# Fitting a nanobody to the strands and loops of GldH

How can a binder cover exposed hydrophobic side chains while satisfying the polar groups around them? This site on GldH, a gliding motility lipoprotein from Bacteroidales, sets phenylalanine, isoleucine and valine among charged residues on its strands, beside a loop with backbone groups available for hydrogen bonding.

Target sequence: MKRMVSMKLRTTLLTGLTVILFAACDGRVVYDENKKVDSEKWDMNDKLFYEVDIRDTAAKYKVAVNVRNSTDYPYSNVYFFMNTILPDGSLTRRDTIECYLAYPDGTWKGKGSSKIKDNRFWIAKNVRFEQKGRYVFELYQATSDTLLKGIMDVGLHIEYQN

Starting nanobody: QVQLQESGGGLVQAGGSLRLSCAASGSISDFWLVGWYRQAPGKQRELVAHSIYDILSSYADSVKGRFTISRDNAKNTVYLQMNSLKPEDTAVYYCNAKRVGDSGERLDYWGQGTQVTVSS

A model of the two together, with the target as the first chain:
Amino acid sequence: MKRMVSMKLRTTLLTGLTVILFAACDGRVVYDENKKVDSEKWDMNDKLFYEVDIRDTAAKYKVAVNVRNSTDYPYSNVYFFMNTILPDGSLTRRDTIECYLAYPDGTWKGKGSSKIKDNRFWIAKNVRFEQKGRYVFELYQATSDTLLKGIMDVGLHIEYQN
Amino acid sequence: QVQLQESGGGLVQAGGSLRLSCAASGSISDFWLVGWYRQAPGKQRELVAHSIYDILSSYADSVKGRFTISRDNAKNTVYLQMNSLKPEDTAVYYCNAKRVGDSGERLDYWGQGTQVTVSS
């Protein structure tokens, strides 16, 4: 004879526990996506876009740019322009971001192989997003080279600030 | 300077469809925002739909599921497909487009509007 009532009660309890566990596992990271660029000639007009859904306008966040560079990259630093397009369609003031890929002595800061280095640069901390909804972050290279060599991937990372 | 010209408005019965077009006199590929607004007599202009590049479209609650914004960058044209039209959709519809100029200035362009009238 089947005990349908006890099976439904256990299933409901397990479903509730599973939801809590999944929320705890994803609680800090809001967004992390990396995009490939043309590492032989990243044109300054070739923009990267990151769509981020922000639901908690009372929370504080921190924001990073991820950069994967080739060790053939000719400079110690890289510049980016970043704009943010708000859910209401308005565009923020353009930010200039400088990231140092190498120490002053020329050694690479990033981690990885002898040919490829991965970096994370925290560009903003203690940030609040005042509008609920989908934001678009627009990011492009801002060096003096119209066609930039040696950058392979660029990402955006957003997490809750403790 | 970019000029925007709307077309495709007119008189339509409730439940019908219309497709509005907004032809730009120049490239729209660098516009971070294109959108449609509407203004009924005696009311304020309201957002209907906007498109952030080719990435994300947003809609007013009153039109979600019935209207679709799109853009064709090759033709420098923005569209608004309007289905299941209701008398309350009657308004002048305006095309809007926004870009950043070569010196970093914010440039905001508007069409002259096209009338949409939905009869019961």

All structures and changes in binding here are computed, and none is measured in the lab. Residues are numbered sequentially along each chain, without an antibody numbering scheme. Each candidate edits the running best, initially the starting nanobody.

## Candidate 1

Binder Tyr53, in CDR2, lies against target Phe49, Ile85 and Glu138 and hydrogen-bonds to that glutamate, while binder Ser57 makes no consistent contact. What's the verdict on tyrosine 53 to arginine with serine 57 to alanine?

Prediction: Unfavourable, with much weaker binding expected, so neither edit is kept. The binder cannot be placed reliably, leaving no contacts to inspect. Losing the tyrosine's interactions is a plausible cause, but the two edits cannot be separated.

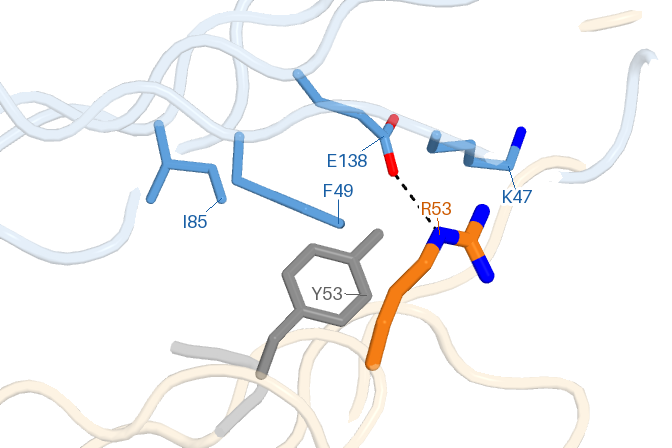
Tyrosine 53 to arginine, with the old side chain in gray, the new one in orange, and target Lys47, Phe49, Ile85 and Glu138 in blue. In every panel, a dashed line is a polar contact in that particular model; only those that persist from model to model count as bonds in the text.

## Candidate 2

Neither Ser58 in the binder's CDR2 nor Ser103 in its CDR3 touches the target consistently. True or false: with serine 58 to asparagine and serine 103 to glycine, predicted binding falls below that of the running best.

Prediction: False; modelled binding improves, and both edits carry forward. Asn58 grazes target Pro87 and Arg134, while Gly103 still has no regular partner. Such slight contacts do not explain the gain.

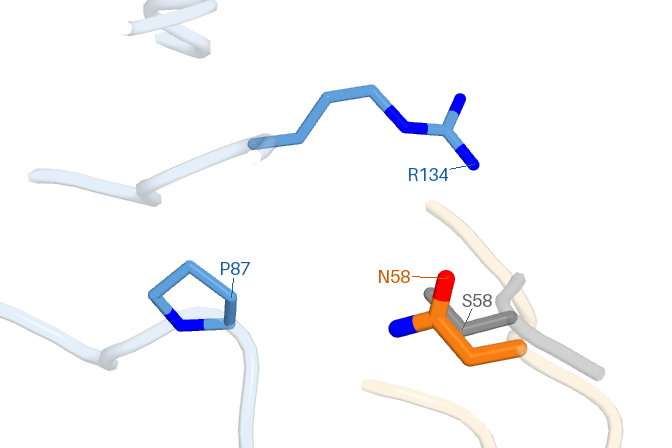
Serine 58 to asparagine, with target Pro87 and Arg134.

## Candidate 3

Binder Trp32, in CDR1, rests on target Ile85 and Leu91 and hydrogen-bonds to the target's Gly89 backbone. Binder Ile52, in CDR2, meets target Ile85 and Val136. Do tryptophan 32 to tyrosine and isoleucine 52 to leucine give a better predicted binder?

Prediction: No, it is computed to be far poorer, and both edits are dropped. No dependable arrangement of the complex emerges. Reshaping two neighbours of target Ile85 may spoil the hydrophobic fit, though either edit could be responsible.

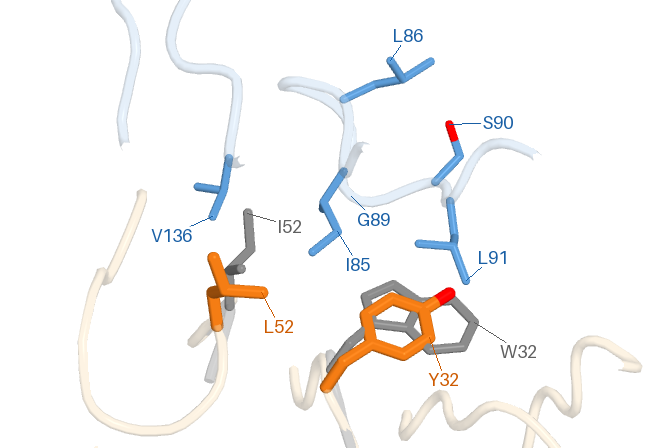
Tryptophan 32 to tyrosine and isoleucine 52 to leucine, with target Ile85, Gly89, Leu91 and Val136.

## Candidate 4

In CDR2, binder Leu56 contacts target Glu51, Arg134 and Val136, and binder Asn58 brushes target Pro87 and Arg134. Do leucine 56 to lysine and asparagine 58 to aspartate make a better or a worse binder in the model?

Prediction: A much worse binder is expected, so the running best stands. Its position on the target is uncertain. Two new charges, one replacing a hydrophobic contact, may be costly to withdraw from water.

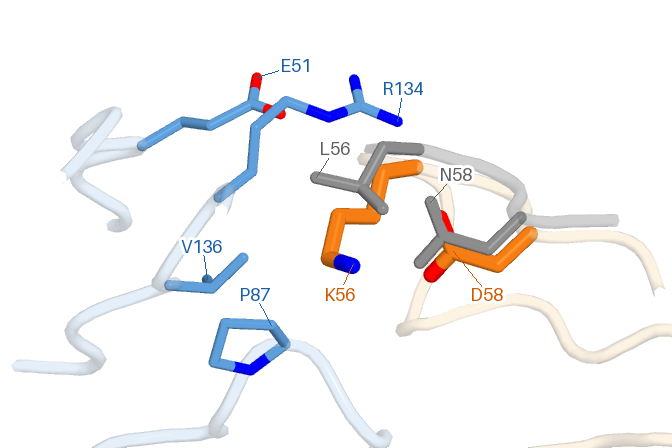
Leucine 56 to lysine and asparagine 58 to aspartate, with target Glu51, Pro87, Arg134 and Val136.

## Candidate 5

Binder Tyr53 covers target Phe49 and Ile85 and hydrogen-bonds to target Glu138, while binder Ser57 just reaches target Arg134. What's the verdict on tyrosine 53 to phenylalanine with serine 57 to aspartate?

Prediction: Unfavourable, with far weaker computed binding; neither edit stays. Phe53 sits against the same three residues but lacks the hydroxyl for a hydrogen bond, and the Asp57 backbone bonds to target Arg134. Leaving the target's glutamate without its polar partner may be the cost, although the aspartate could contribute.

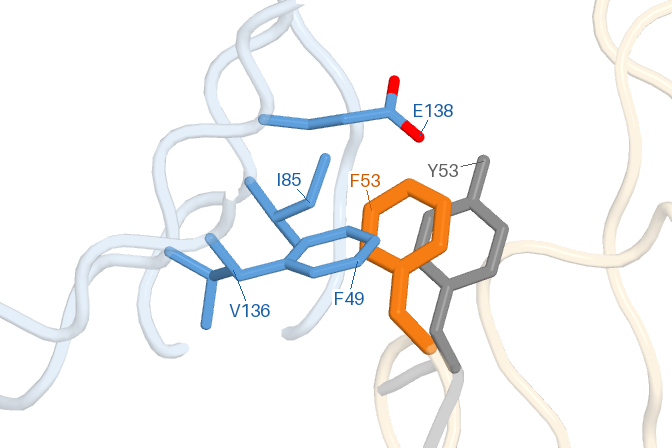
Tyrosine 53 to phenylalanine, with target Phe49, Ile85, Val136 and Glu138 and the old binder overlaid on the new pose.

## Candidate 6

Binder Ile55, in CDR2, leans on target Phe49 and Val136. True or false: with isoleucine 55 to valine, the binder is expected to bind less well than the running best.

Prediction: False; modelled binding is about the same, and the running best is retained. Val55 keeps both contacts, suggesting that isoleucine's extra carbon adds little.

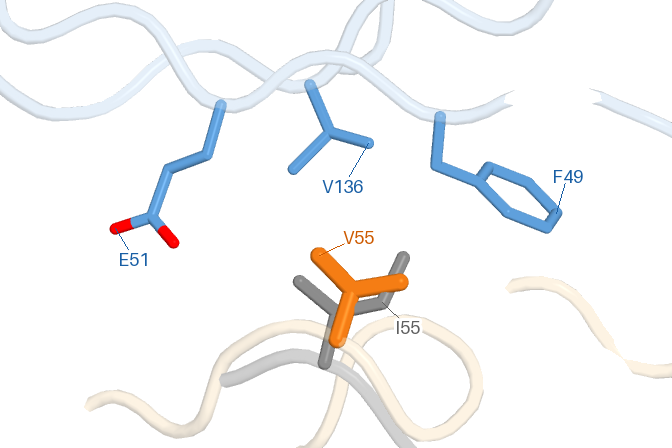
Isoleucine 55 to valine, with target Phe49, Glu51 and Val136.

## Candidate 7

Binder Trp32 spans target Ile85 and Leu91 and hydrogen-bonds to the target's Gly89 backbone. Is the tryptophan 32 to valine version predicted to outdo the running best?

Prediction: Yes, it is the better binder in the model and becomes the running best. Val32 keeps both hydrophobic contacts without the hydrogen bond, and the nanobody shifts. Binder Leu33 reaches target Ile85, and framework Tyr37 hydrogen-bonds to the backbone of target Asp88 and Gly89. Binder His50, Tyr53 and Leu56 leave target Asp88, Ile85 and Arg134, respectively. The compact valine probably lets the binder settle more favourably against the loop.

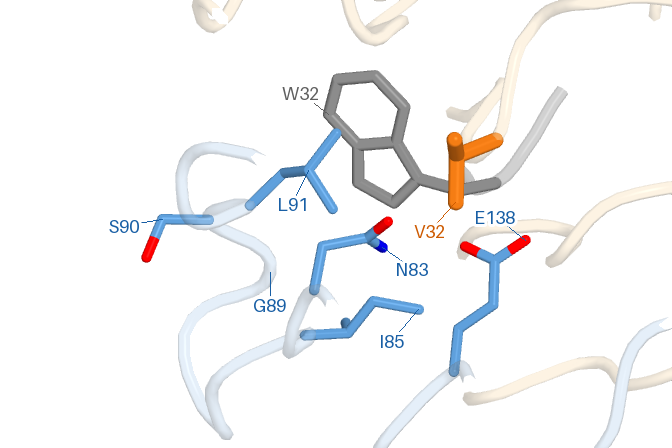
Tryptophan 32 to valine, with target Ile85, Gly89 and Leu91.

## Candidate 8

In CDR3, binder Lys98 lies along target Ser90 and Leu91, and binder Arg99 skims that leucine. Do lysine 98 to alanine and arginine 99 to asparagine make a better or a worse predicted binder?

Prediction: A far worse binder is computed, and both edits are discarded. Ala98 loses regular contact, while Asn99 still skims the leucine. Binder Arg106 leaves target Thr92 and Arg93, although the binder's Gly101 backbone gains a hydrogen bond to target Arg94. Lost packing from lysine's long chain is a likely cause, but is not isolated.

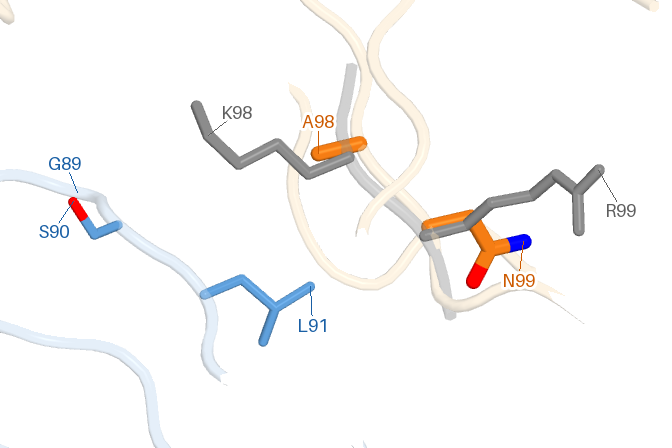
Lysine 98 to alanine and arginine 99 to asparagine, with target Gly89, Ser90 and Leu91.

## Candidate 9

Binder Asn58 now hydrogen-bonds to target Arg134. What's the verdict on asparagine 58 to tyrosine?

Prediction: Neutral. Expected binding is essentially unchanged, and Asn58 stays. Tyr58 rests against the arginine instead of bonding to it. Target Gly89 gains a backbone hydrogen bond from binder Lys98, but loses its bond to binder Tyr37 and its contact with binder His50. These exchanges may roughly cancel.

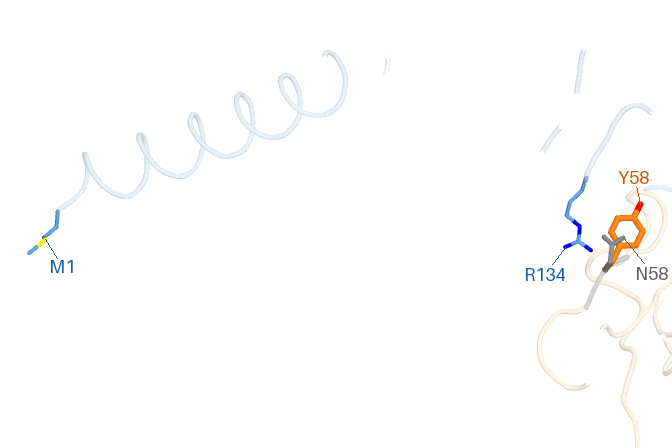
Asparagine 58 to tyrosine, with target Met1 and Arg134.

## Candidate 10

In CDR2, binder His50 touches target Gly89, and binder Ile55 touches target Phe49. True or false: with histidine 50 to glutamine and isoleucine 55 to valine, modelled binding is weaker than that of the running best.

Prediction: False; it is predicted to bind better, and both edits carry forward. Gln50 stays against target Gly89 and hydrogen-bonds to its backbone, while Val55 still meets target Phe49. The binder's Ser57 backbone gains a bond to target Arg134, and binder Ile52 leaves target Ile85. Since the valine alone is neutral in candidate 6, glutamine's flexible amide is the likelier contributor, though the background differs.

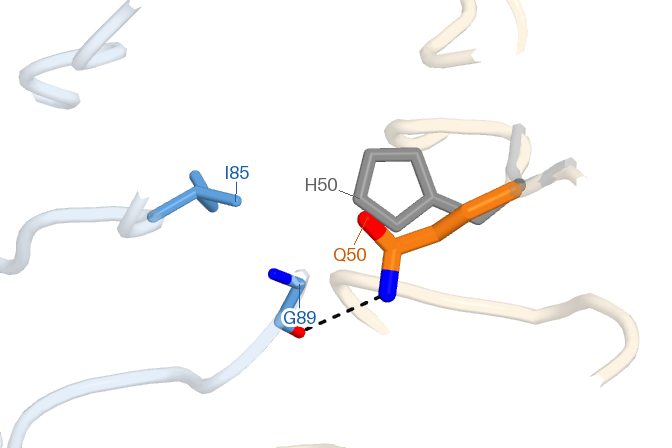
Histidine 50 to glutamine, with target Ile85 and Gly89.

## Candidate 11

Binder Val32 sits against target Ile85 and Leu91. Does valine 32 to tyrosine give a better predicted binder than the running best?

Prediction: No, a far poorer one is expected, so Val32 remains. Tyr32 keeps only the leucine contact, and the nanobody moves. Binder Leu33, Gln50 and Ile52 find new contacts, but Leu33 leaves target Ile85, Tyr37 loses its bond to target Gly89, and framework Leu47 leaves target Asp88. The ring probably obstructs the seating that valine allows.

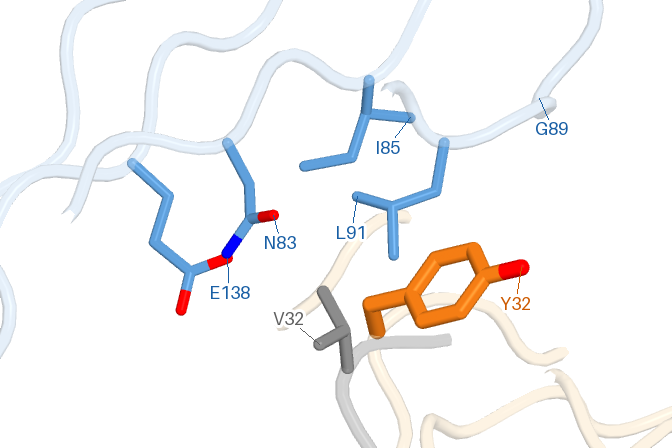
Valine 32 to tyrosine, with target Ile85, Gly89 and Leu91.

## Candidate 12

Binder Tyr53 now contacts target Lys47, Phe49 and Glu138, still hydrogen-bonding to the glutamate. Does tyrosine 53 to aspartate make the modelled binder better or worse?

Prediction: Neither; computed binding stays comparable, and Tyr53 is retained. Asp53 touches target Phe49 and forms a salt bridge with target Lys47. That attraction may offset the lost hydrogen bond and the repulsion from nearby target Glu138.

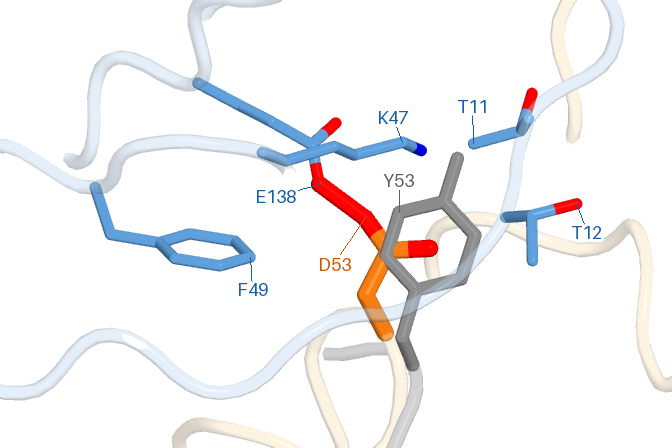
Tyrosine 53 to aspartate, with target Lys47, Phe49 and Glu138 and the old binder overlaid on the new pose.

## Candidate 13

Binder Tyr53 offers both packing against target Lys47 and Phe49 and a hydrogen bond to target Glu138. What's the verdict on tyrosine 53 to isoleucine?

Prediction: Unfavourable, with much weaker modelled binding; the edit is dropped. Ile53 reaches only target Phe49. Binder Ile52 also leaves target Val136, and binder Gly103 loses a backbone hydrogen bond to target Arg93. As with phenylalanine, a purely nonpolar side chain seems ill suited to this partly charged patch.

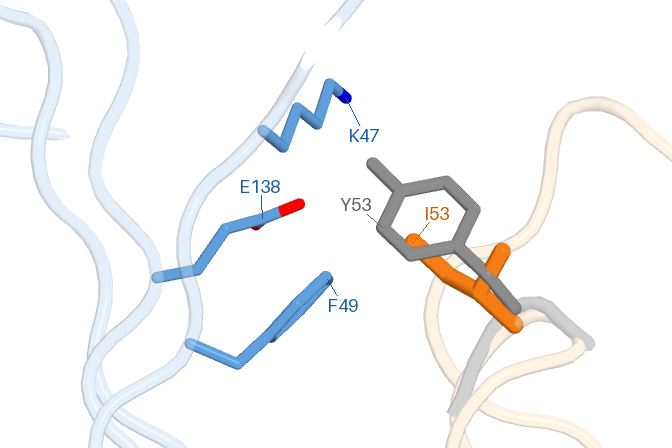
Tyrosine 53 to isoleucine, with target Lys47, Phe49 and Glu138.

## Candidate 14

Binder Tyr53 meets target Lys47, Phe49 and Glu138, while binder Gly101, in CDR3, grazes target Arg94. True or false: with tyrosine 53 to glutamate and glycine 101 to arginine, predicted binding falls short of the running best.

Prediction: False; it is expected to bind about as well, and neither edit is adopted. Glu53 keeps all three neighbours, forming a salt bridge with the lysine but sitting near the like-charged glutamate, effects that may balance. The Arg101 backbone hydrogen-bonds to target Arg94 as binder Asp102 loses its own bond there, and binder Ile52 regains target Ile85.

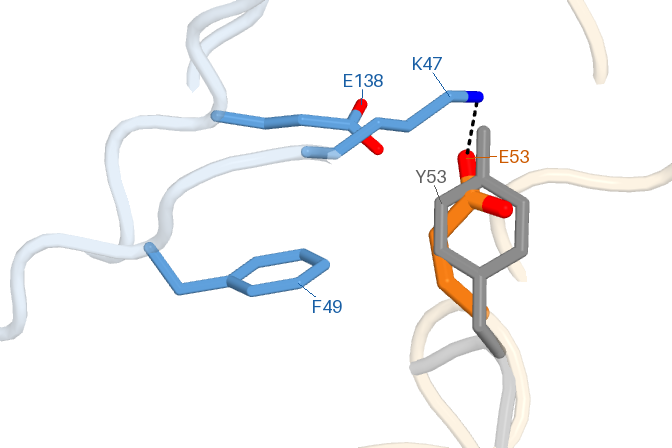
Tyrosine 53 to glutamate, with target Lys47, Phe49 and Glu138.

## Candidate 15

Binder Ser57 hydrogen-bonds through its backbone to target Arg134. Is the serine 57 to aspartate version a better binder in the model?

Prediction: No, the two are computed to be on par, and Ser57 stays. Asp57 keeps the bond, which presumably depends little on the side chain. This points to phenylalanine as the liability in candidate 5, although that design differs elsewhere.

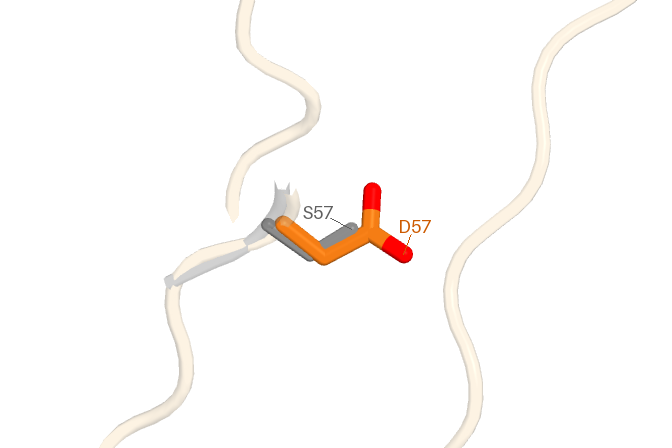
Serine 57 to aspartate, with the old binder overlaid on the new pose and no target residue near enough to draw.

## Candidate 16

Binder Gly104, in CDR3, shares a backbone-to-backbone hydrogen bond with target Arg94. Does glycine 104 to tryptophan make a better or a worse predicted binder?

Prediction: A much worse binder is expected, so Gly104 is kept. Trp104 only brushes target Arg93 and Arg94, and the backbone bonds from binder Asp102 and Gly103 disappear too. Glycine's small size and conformational freedom probably let this stretch approach the target closely.

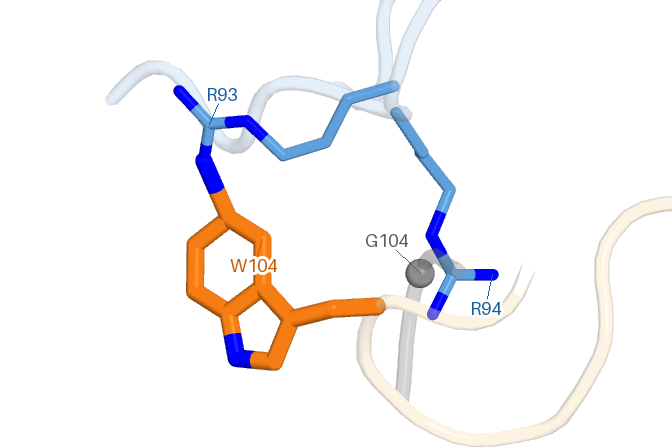
Glycine 104 to tryptophan, with target Arg93 and Arg94.

## What the target asks of a binder

The overall best is candidate 10, predicted to bind far better than the start, with a confidently modelled interface. It carries tryptophan 32 to valine, histidine 50 to glutamine, isoleucine 55 to valine, serine 58 to asparagine and serine 103 to glycine.

Final nanobody: QVQLQESGGGLVQAGGSLRLSCAASGSISDFVLVGWYRQAPGKQRELVAQSIYDVLSNYADSVKGRFTISRDNAKNTVYLQMNSLKPEDTAVYYCNAKRVGDGGERLDYWGQGTQVTVSS

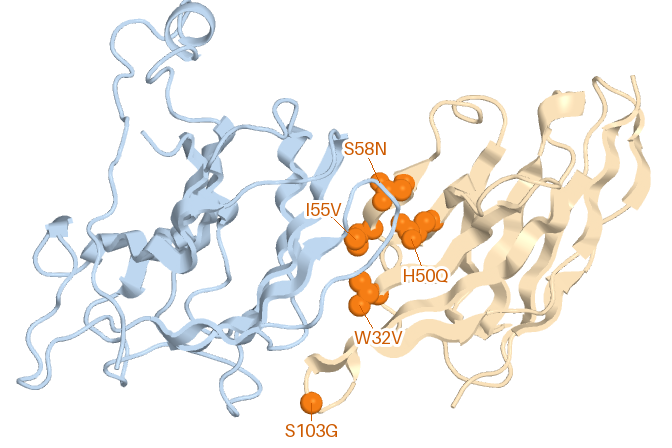
The whole final complex, with the target pale blue, the binder pale orange and side chains that differ from the start as orange spheres.

The predictions favour aliphatic side chains over the hydrophobic patches: binder Val32 and Leu33 on target Ile85, and binder Ile52, Leu56 and either valine or isoleucine at 55 around target Phe49. Binder position 53 appears to need a polar group that pairs with a nearby charge, either tyrosine with target Glu138 or an acid with target Lys47.

Along the target loop, they favour binder Tyr37 and Gln50 hydrogen-bonding to the target's Gly89 backbone, the long binder Lys98 against target Ser90 and Leu91, and glycine at binder position 104, where the CDR3 backbone meets target Arg93 and Arg94. Binder positions 57 and 58 are more tolerant, accepting aspartate and tyrosine, respectively.

The predictions argue against aromatic bulk at binder position 32, a purely nonpolar residue at 53 and a large one at 104. Arginine at 53, new charges at 56 and 58, and shorter side chains at 98 and 99 also look risky, though that evidence comes only from paired edits.